# Shaping a minibinder against the copper chaperone PCu(A)C

The target was PCu(A)C, a copper chaperone from Actinomycetota, or possibly one domain of it: MKFGTAFASSFVLILASCGGSDPVTVSDAWARSSPSGVTMGAAYFDITSVDDDLLVAVSVSSDVAARAEIHEVVKVMDMGDDEMHDHDMGDDGMHDDAMSMQEMDALDLPAGTLVQLAPGGYHIMLIDLAKPLVVGETFDFTLDFDQAPDLTVTIEVSDR

The starting design was a minibinder of 64 residues: SLEDELRELVEKLGEGEYEPFLEWFRKLREDMGGDDDEVRRILRDAIKEYQYYFADYRERRRRQ

Let me walk you around the site. The target's strands offered a largely nonpolar surface, including Met40, Met101, Met125 and Ile127. Its loops presented the stretch from Ser33 to Val38, along with the charged Arg32, Asp159 and Arg160. The binder met these with its second and third helices.

Every structure and outcome here was computed, and none was confirmed by experiment. A script chose the replacements in the binder, and each variant was built on and compared with the best so far, which I'll call the working design.

## p.Arg41Lys + p.Glu49Gly

Here's my read on p.Arg41Lys + p.Glu49Gly: probably a large loss in predicted affinity. On helix 3, Arg41 had only grazed target Arg160, while Glu49 had made a salt bridge to target Arg32 and a hydrogen bond to target Tyr44. The variant could not be placed reliably. Glycine removes the side chain and loosens helices, which made it my suspect.

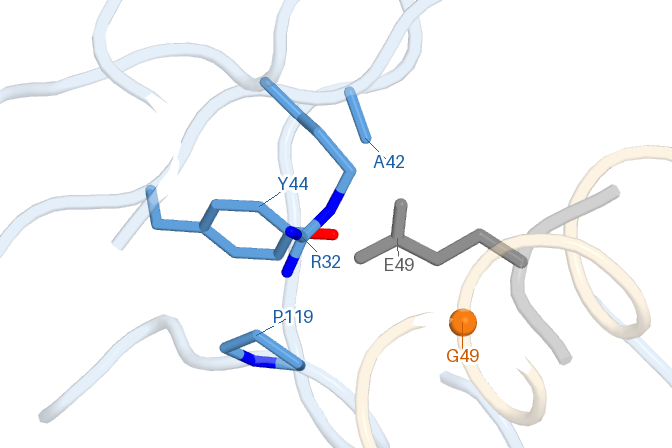
Binder p.Glu49Gly near target Arg32 and Tyr44, with the old side chain gray, the new one orange and target residues blue. Here and below, any dashes link polar atoms that lie close in one sampled model; the text follows the consensus of the predictions, so the two can differ.

## p.Phe21Trp + p.Trp24Thr

For p.Phe21Trp + p.Trp24Thr, predicted binding deteriorated sharply relative to the working design. On helix 2, Phe21 had rested against target Pro35 and Val38, and Trp24 had covered that proline while hydrogen bonding to target Ser33. No trustworthy complex emerged. Threonine probably could not match the indole's reach, although the pair left the blame unsettled.

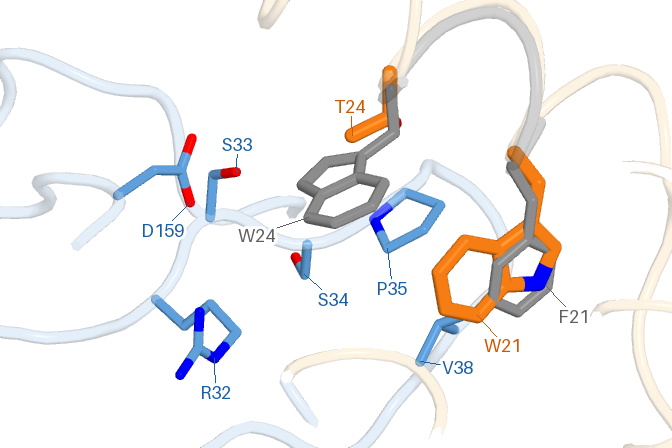
Binder p.Phe21Trp + p.Trp24Thr beside target Ser33, Pro35 and Val38.

## p.Ile42His

With p.Ile42His engineered into the binder, the target was expected to find it a far looser partner. Ile42, on helix 3, had leaned on target Asp159 and Arg160, and histidine left no dependable binding arrangement. Despite its charged neighbours, the position apparently suited a branched hydrocarbon better than a polar ring.

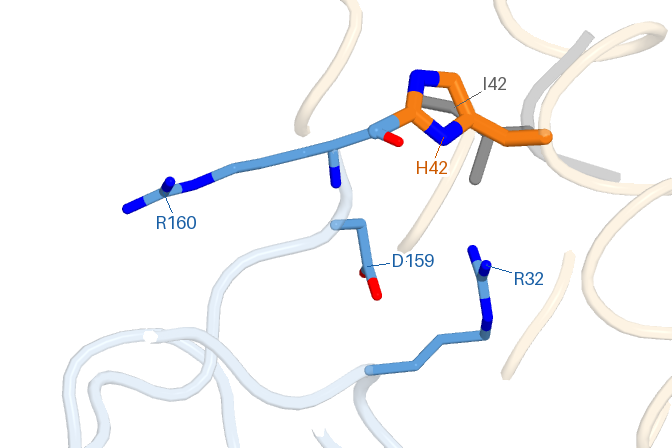
Binder p.Ile42His near target Arg32, Asp159 and Arg160.

## p.Asp56Trp

My read on p.Asp56Trp was a probable gain in modelled affinity. From helix 3, Asp56 had reached only target Met101. Tryptophan kept that contact and extended to target His71 and Ile127, so I inferred that its broad ring buried nonpolar surface that a short carboxylate could not. This became the working design.

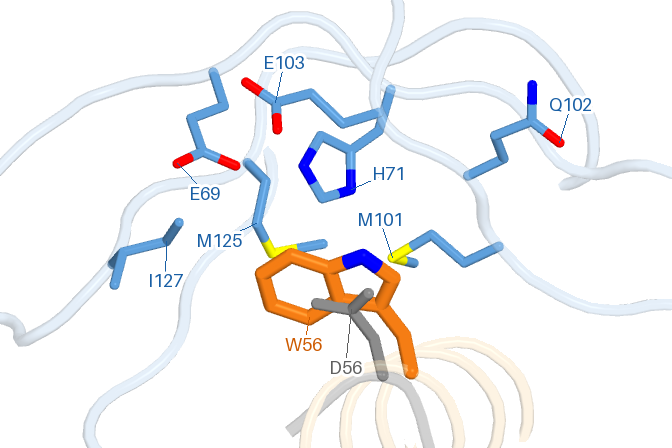
Binder p.Asp56Trp with target His71, Met101 and Ile127.

## p.Ile42Tyr + p.Asp45His

With p.Ile42Tyr + p.Asp45His, computed binding fell far below that of the working design. Binder Ile42 had lain against target Arg160; tyrosine kept this and added hydrogen bonds to target Arg32 and Asp159. Binder His45 lost the aspartate's faint contact with Arg32. The richer contacts did not explain the loss, a useful warning against judging by hydrogen bonds alone.

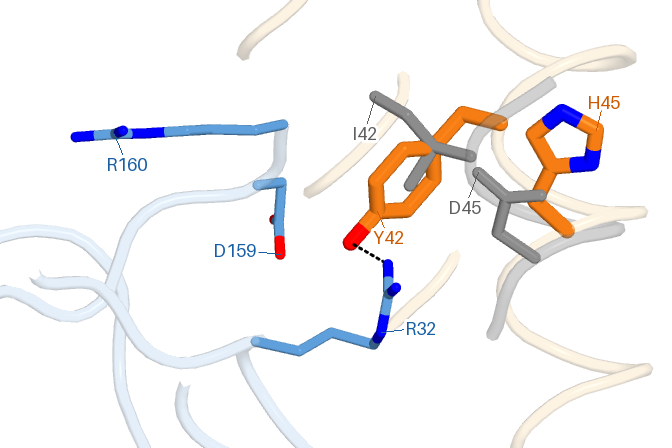
Binder p.Ile42Tyr + p.Asp45His facing target Arg32, Asp159 and Arg160.

## p.Asp45Glu

Given p.Asp45Glu, the binder was predicted to be an essentially unchanged partner. Where Asp45 had just brushed target Arg32, the longer glutamate formed a salt bridge and met target Pro119. Perhaps the cost of shedding water and ordering a flexible side chain offset the attraction. It was not retained.

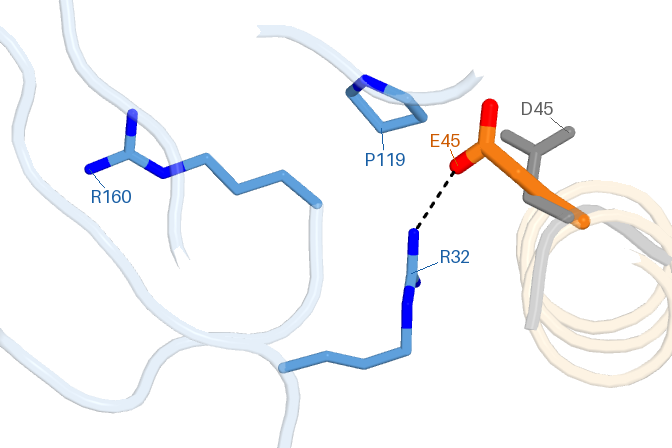
Binder p.Asp45Glu with target Arg32 and Pro119.

## p.Leu28Ala + p.Ala46Leu

I read p.Leu28Ala + p.Ala46Leu as a large loss in predicted affinity. Shortening Leu28 on helix 2 removed its contact with target Asp159, while Leu46 on helix 3 met target Arg32, as alanine had. A gap at one position or crowding at the other could have been responsible.

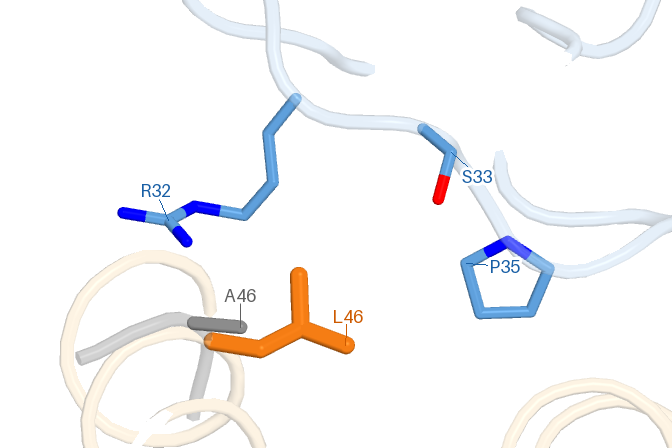
Binder p.Ala46Leu near target Arg32, Ser33 and Pro35.

## p.Pro20Asn + p.Trp56Glu

For p.Pro20Asn + p.Trp56Glu, modelled binding deteriorated. On helix 2, Asn20 hydrogen bonded to the backbone of target Ser36, a residue proline had scarcely reached. But binder Glu56 gave up the tryptophan's contacts with target His71, Met101 and Ile127, and the binder shifted. Uncovering that patch seemed the likelier cause.

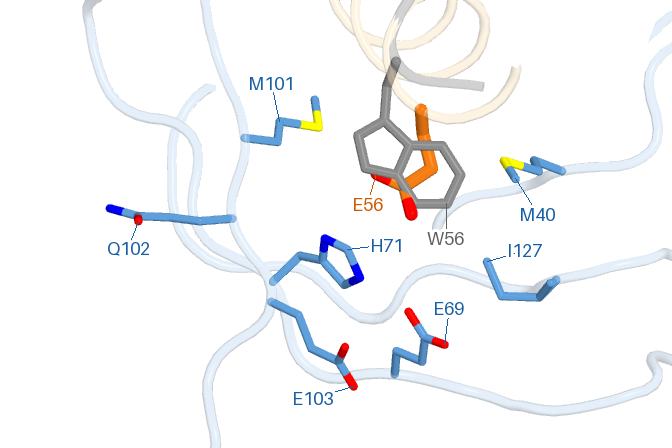
Binder p.Trp56Glu with target His71, Met101 and Ile127.

## p.Pro20Asp + p.Met32Phe

With p.Pro20Asp + p.Met32Phe built in, the target was expected to hold the binder about as tightly as before. Both helix 2 positions went from glancing to closer contact, Asp20 with target Ser36 and Phe32 with target Asp159. These apparently peripheral additions brought no net benefit, and the working design stayed.

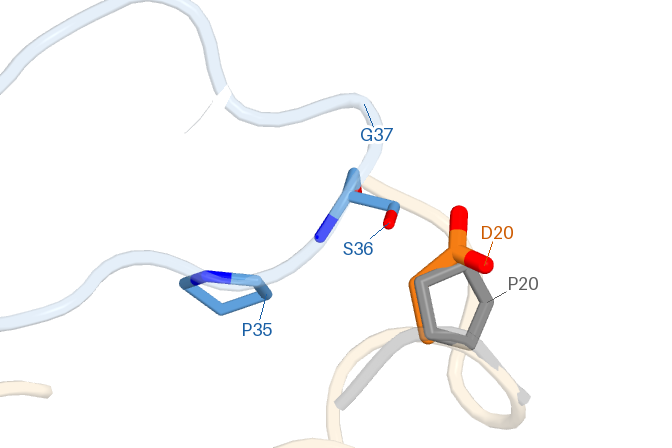
Binder p.Pro20Asp beside target Pro35 and Ser36.

## p.Asp45Asn + p.Glu49Leu

Here's my read on p.Asp45Asn + p.Glu49Leu: probably no real difference in predicted affinity. Binder Asn45 traded a faint contact with target Arg32 for one with Pro119. Glu49 was only loosely engaged in this working design, and leucine settled against target Met40, Met101, His123 and Met125. The charge at binder position 49 thus seemed dispensable here, though the pair was not kept.

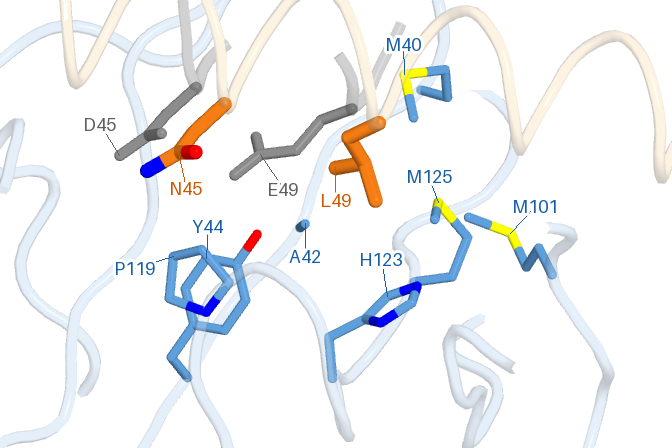
Binder p.Asp45Asn + p.Glu49Leu among target Met40, Met101, Pro119, His123 and Met125.

## p.Arg63Tyr

For p.Arg63Tyr, computed binding persisted about unchanged. At the end of helix 3, neither side chain held a lasting contact with the target. The salt bridge from binder Arg60 to target Glu69 disappeared, suggesting that it contributed little. The arginine stayed.

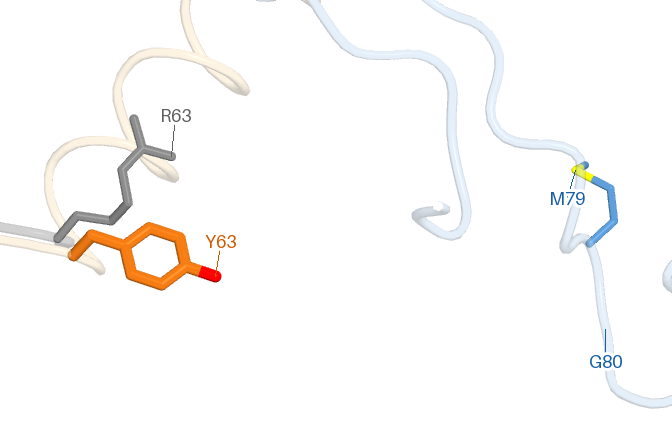
Binder p.Arg63Tyr with target Met79 and Gly80.

## p.Pro20Asp + p.Trp24Arg

Carrying p.Pro20Asp + p.Trp24Arg, the binder was predicted to be a much looser partner. Its Asp20 gained hydrogen bonds to target Ser36, and its Arg24 found the backbone of target Ser34. However, the tryptophan's packing along that loop and its bonds to target Ser33 vanished, while binder Phe21 and Leu28 lost contacts too. Polar links apparently could not substitute for the fitted ring.

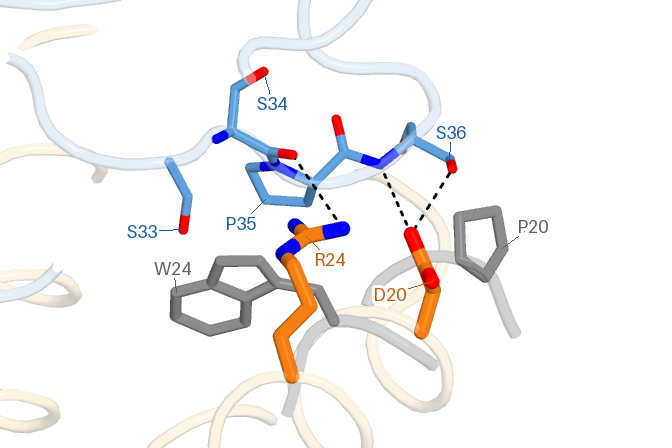
Binder p.Pro20Asp + p.Trp24Arg along target Ser33 to Ser36.

## p.Phe21Trp + p.Met32Pro

My read on p.Phe21Trp + p.Met32Pro was a probable loss in modelled affinity. Binder Trp21 covered target Pro35 and Val38, as phenylalanine had, while binder Pro32 lost a marginal contact with target Asp159. Contacts along helix 3 also rearranged. Proline lacks a backbone amide hydrogen and may have disturbed helix 2, but it was not tested alone.

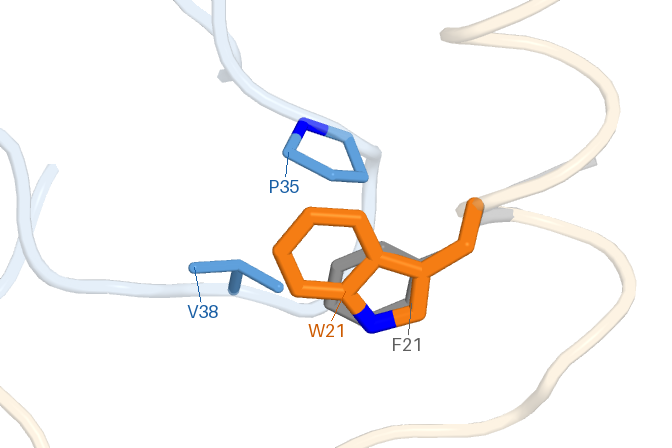
Binder p.Phe21Trp beside target Pro35 and Val38.

## p.Glu49Arg + p.Tyr53Trp

With p.Glu49Arg + p.Tyr53Trp, predicted binding deteriorated severely, and no credible complex remained. On helix 3, Tyr53 had nestled among target Met40, Met101 and Met125, with Glu49 skimming the adjacent surface. Tryptophan might have been too bulky, or the new arginine might have been repelled by target Arg32; I could not separate the two.

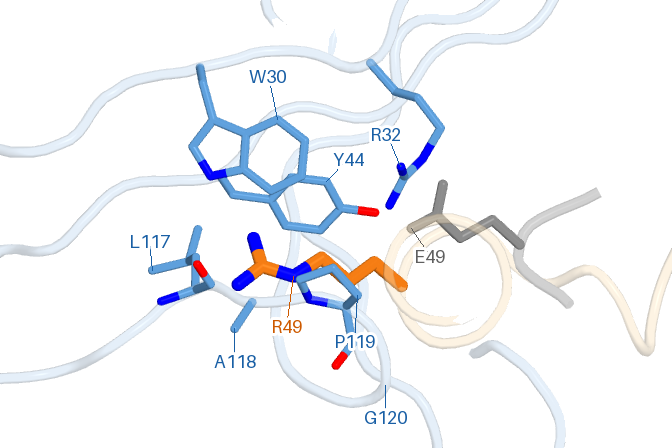
Binder p.Glu49Arg, laid onto the earlier design's pose, near target Arg32, Tyr44 and Pro119.

## p.Trp56Tyr

With p.Trp56Tyr engineered in, the target was expected to find the binder a looser partner. Tyrosine retained contact with target His71 and Met101 but exchanged Ile127 for Met125. Because this replacement came alone, it suggested that an aromatic ring was only part of the requirement, and that the indole's larger, less polar surface mattered.

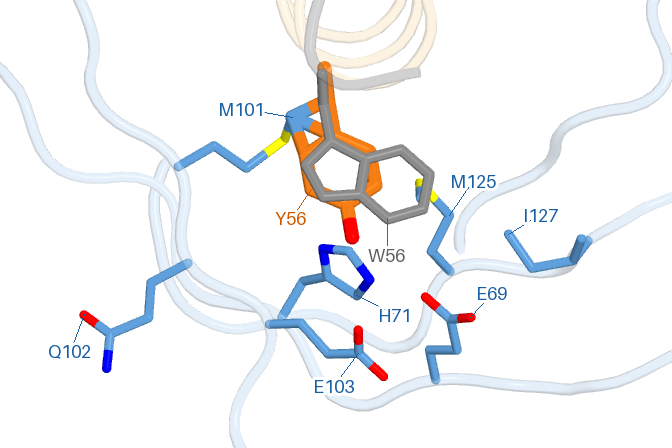
Binder p.Trp56Tyr with target His71, Met101, Met125 and Ile127.

## p.Asp45Glu + p.Tyr53Met

I read p.Asp45Glu + p.Tyr53Met as a probable gain in computed affinity. Binder Glu45 again bridged to target Arg32. Met53 kept the tyrosine's contacts with target Met40, Met101 and Met125 and added Gly41. Nearby, binder Phe54 reached target Val38, and binder Trp56 reached target Met40 and Met125.

Since p.Asp45Glu alone had been neutral, the gain pointed to methionine, by itself or in concert with the glutamate. Its flexibility may have let its neighbours settle closer. Both replacements entered the working design.

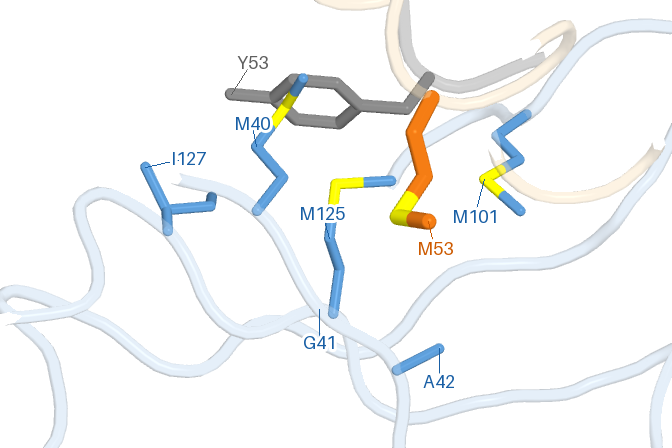
Binder p.Tyr53Met among target Met40, Gly41, Met101 and Met125.

## p.Phe21Trp + p.Gln51Arg

For p.Phe21Trp + p.Gln51Arg, predicted binding improved relative to the working design. Binder Trp21 lay on target Pro35 and Val38 like its predecessor, and position 51 on helix 3 had no persistent partner before or after. Elsewhere, binder Tyr57 gained a hydrogen bond to target Asp128. A broader ring or a subtle repositioning could have helped, but the contacts singled out neither replacement. Both were carried forward.

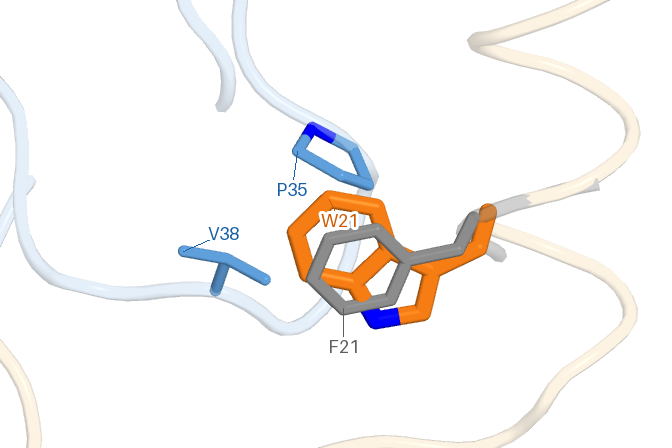
Binder p.Phe21Trp with target Pro35 and Val38.

## p.Trp24Ser + p.Asp31Val

Given p.Trp24Ser + p.Asp31Val, the binder was modelled as a far looser partner. Its Ser24 kept contact only with target Pro35, losing the hydrogen bonds to Ser33. Valine, also on helix 2, removed a negative charge close to target Asp159, yet any relief was outweighed. Once again, a large loss accompanied the removal of binder Trp24.

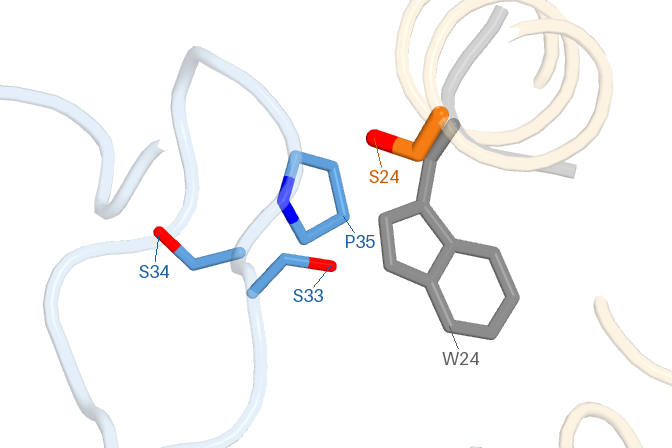
Binder p.Trp24Ser beside target Ser33, Ser34 and Pro35.

## p.Arg41Tyr + p.Phe54Met

Here's my read on p.Arg41Tyr + p.Phe54Met: probably no real difference in predicted affinity. Binder position 41 still only skirted target Arg160. Binder Met54 lost the phenylalanine's contact with target Val38 and hardly reached Met40, and the salt bridge from binder Glu45 disappeared. The contacts did not reveal why these losses were tolerated. Neither replacement was kept.

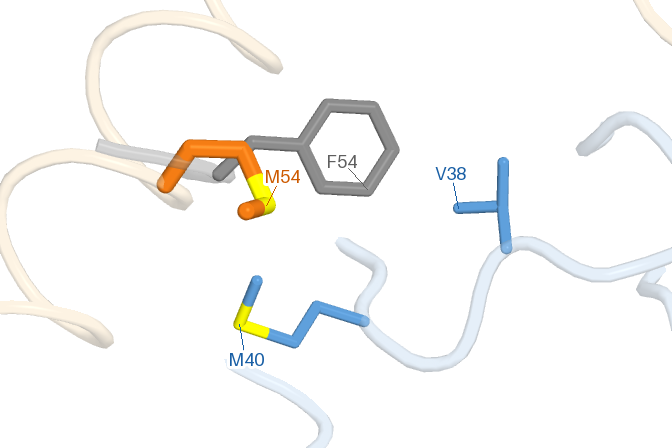
Binder p.Phe54Met near target Val38 and Met40.

## p.Phe21Trp + p.Asp45Glu + p.Gln51Arg + p.Tyr53Met + p.Asp56Trp

The best design overall combined these five replacements, with a confidently modelled interface and far better predicted binding than the start: SLEDELRELVEKLGEGEYEPWLEWFRKLREDMGGDDDEVRRILREAIKEYRYMFAWYRERRRRQ

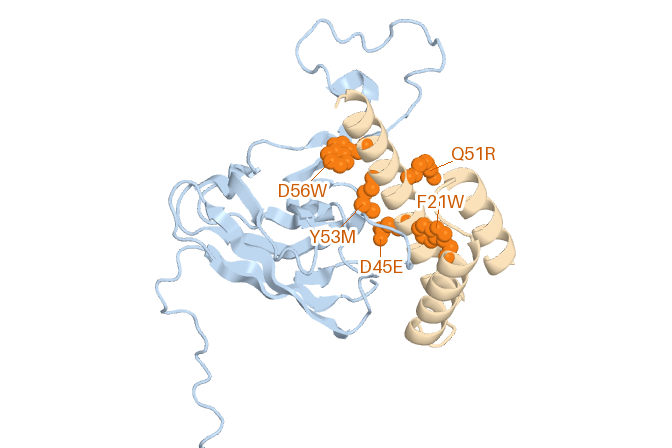
The whole final complex, with the target pale blue, the binder pale orange and side chains that differ from the start as orange spheres.

So what did this target want? Over its methionine-rich strands, the predictions favored broad nonpolar coverage from helix 3: tryptophan at binder position 56, where aspartate and tyrosine both did worse, and flexible methionine at 53. Against the target loop around Pro35, they favored binder Trp24, which combined packing with hydrogen bonding; every variant lacking it fared far worse, although each carried a second replacement. An aromatic residue at binder position 21 completed that cover.

Near target Arg32, Asp159 and Arg160, the predictions favored keeping the binder's aliphatic Ile42 and, less certainly, its Leu28 and small Ala46. Binder glutamates at 45 and 49 paired with target Arg32 in the final model, though neutral residues had been tolerated there.

The clearest things to avoid in the binder were a polar ring at 42 and anything tried in place of tryptophan at 24 or 56. Paired replacements also cast suspicion on glycine or arginine at 49 and proline at 32. Overall, the predictions favored well-fitted nonpolar side chains at the heart of the interface over extra polar contacts around it.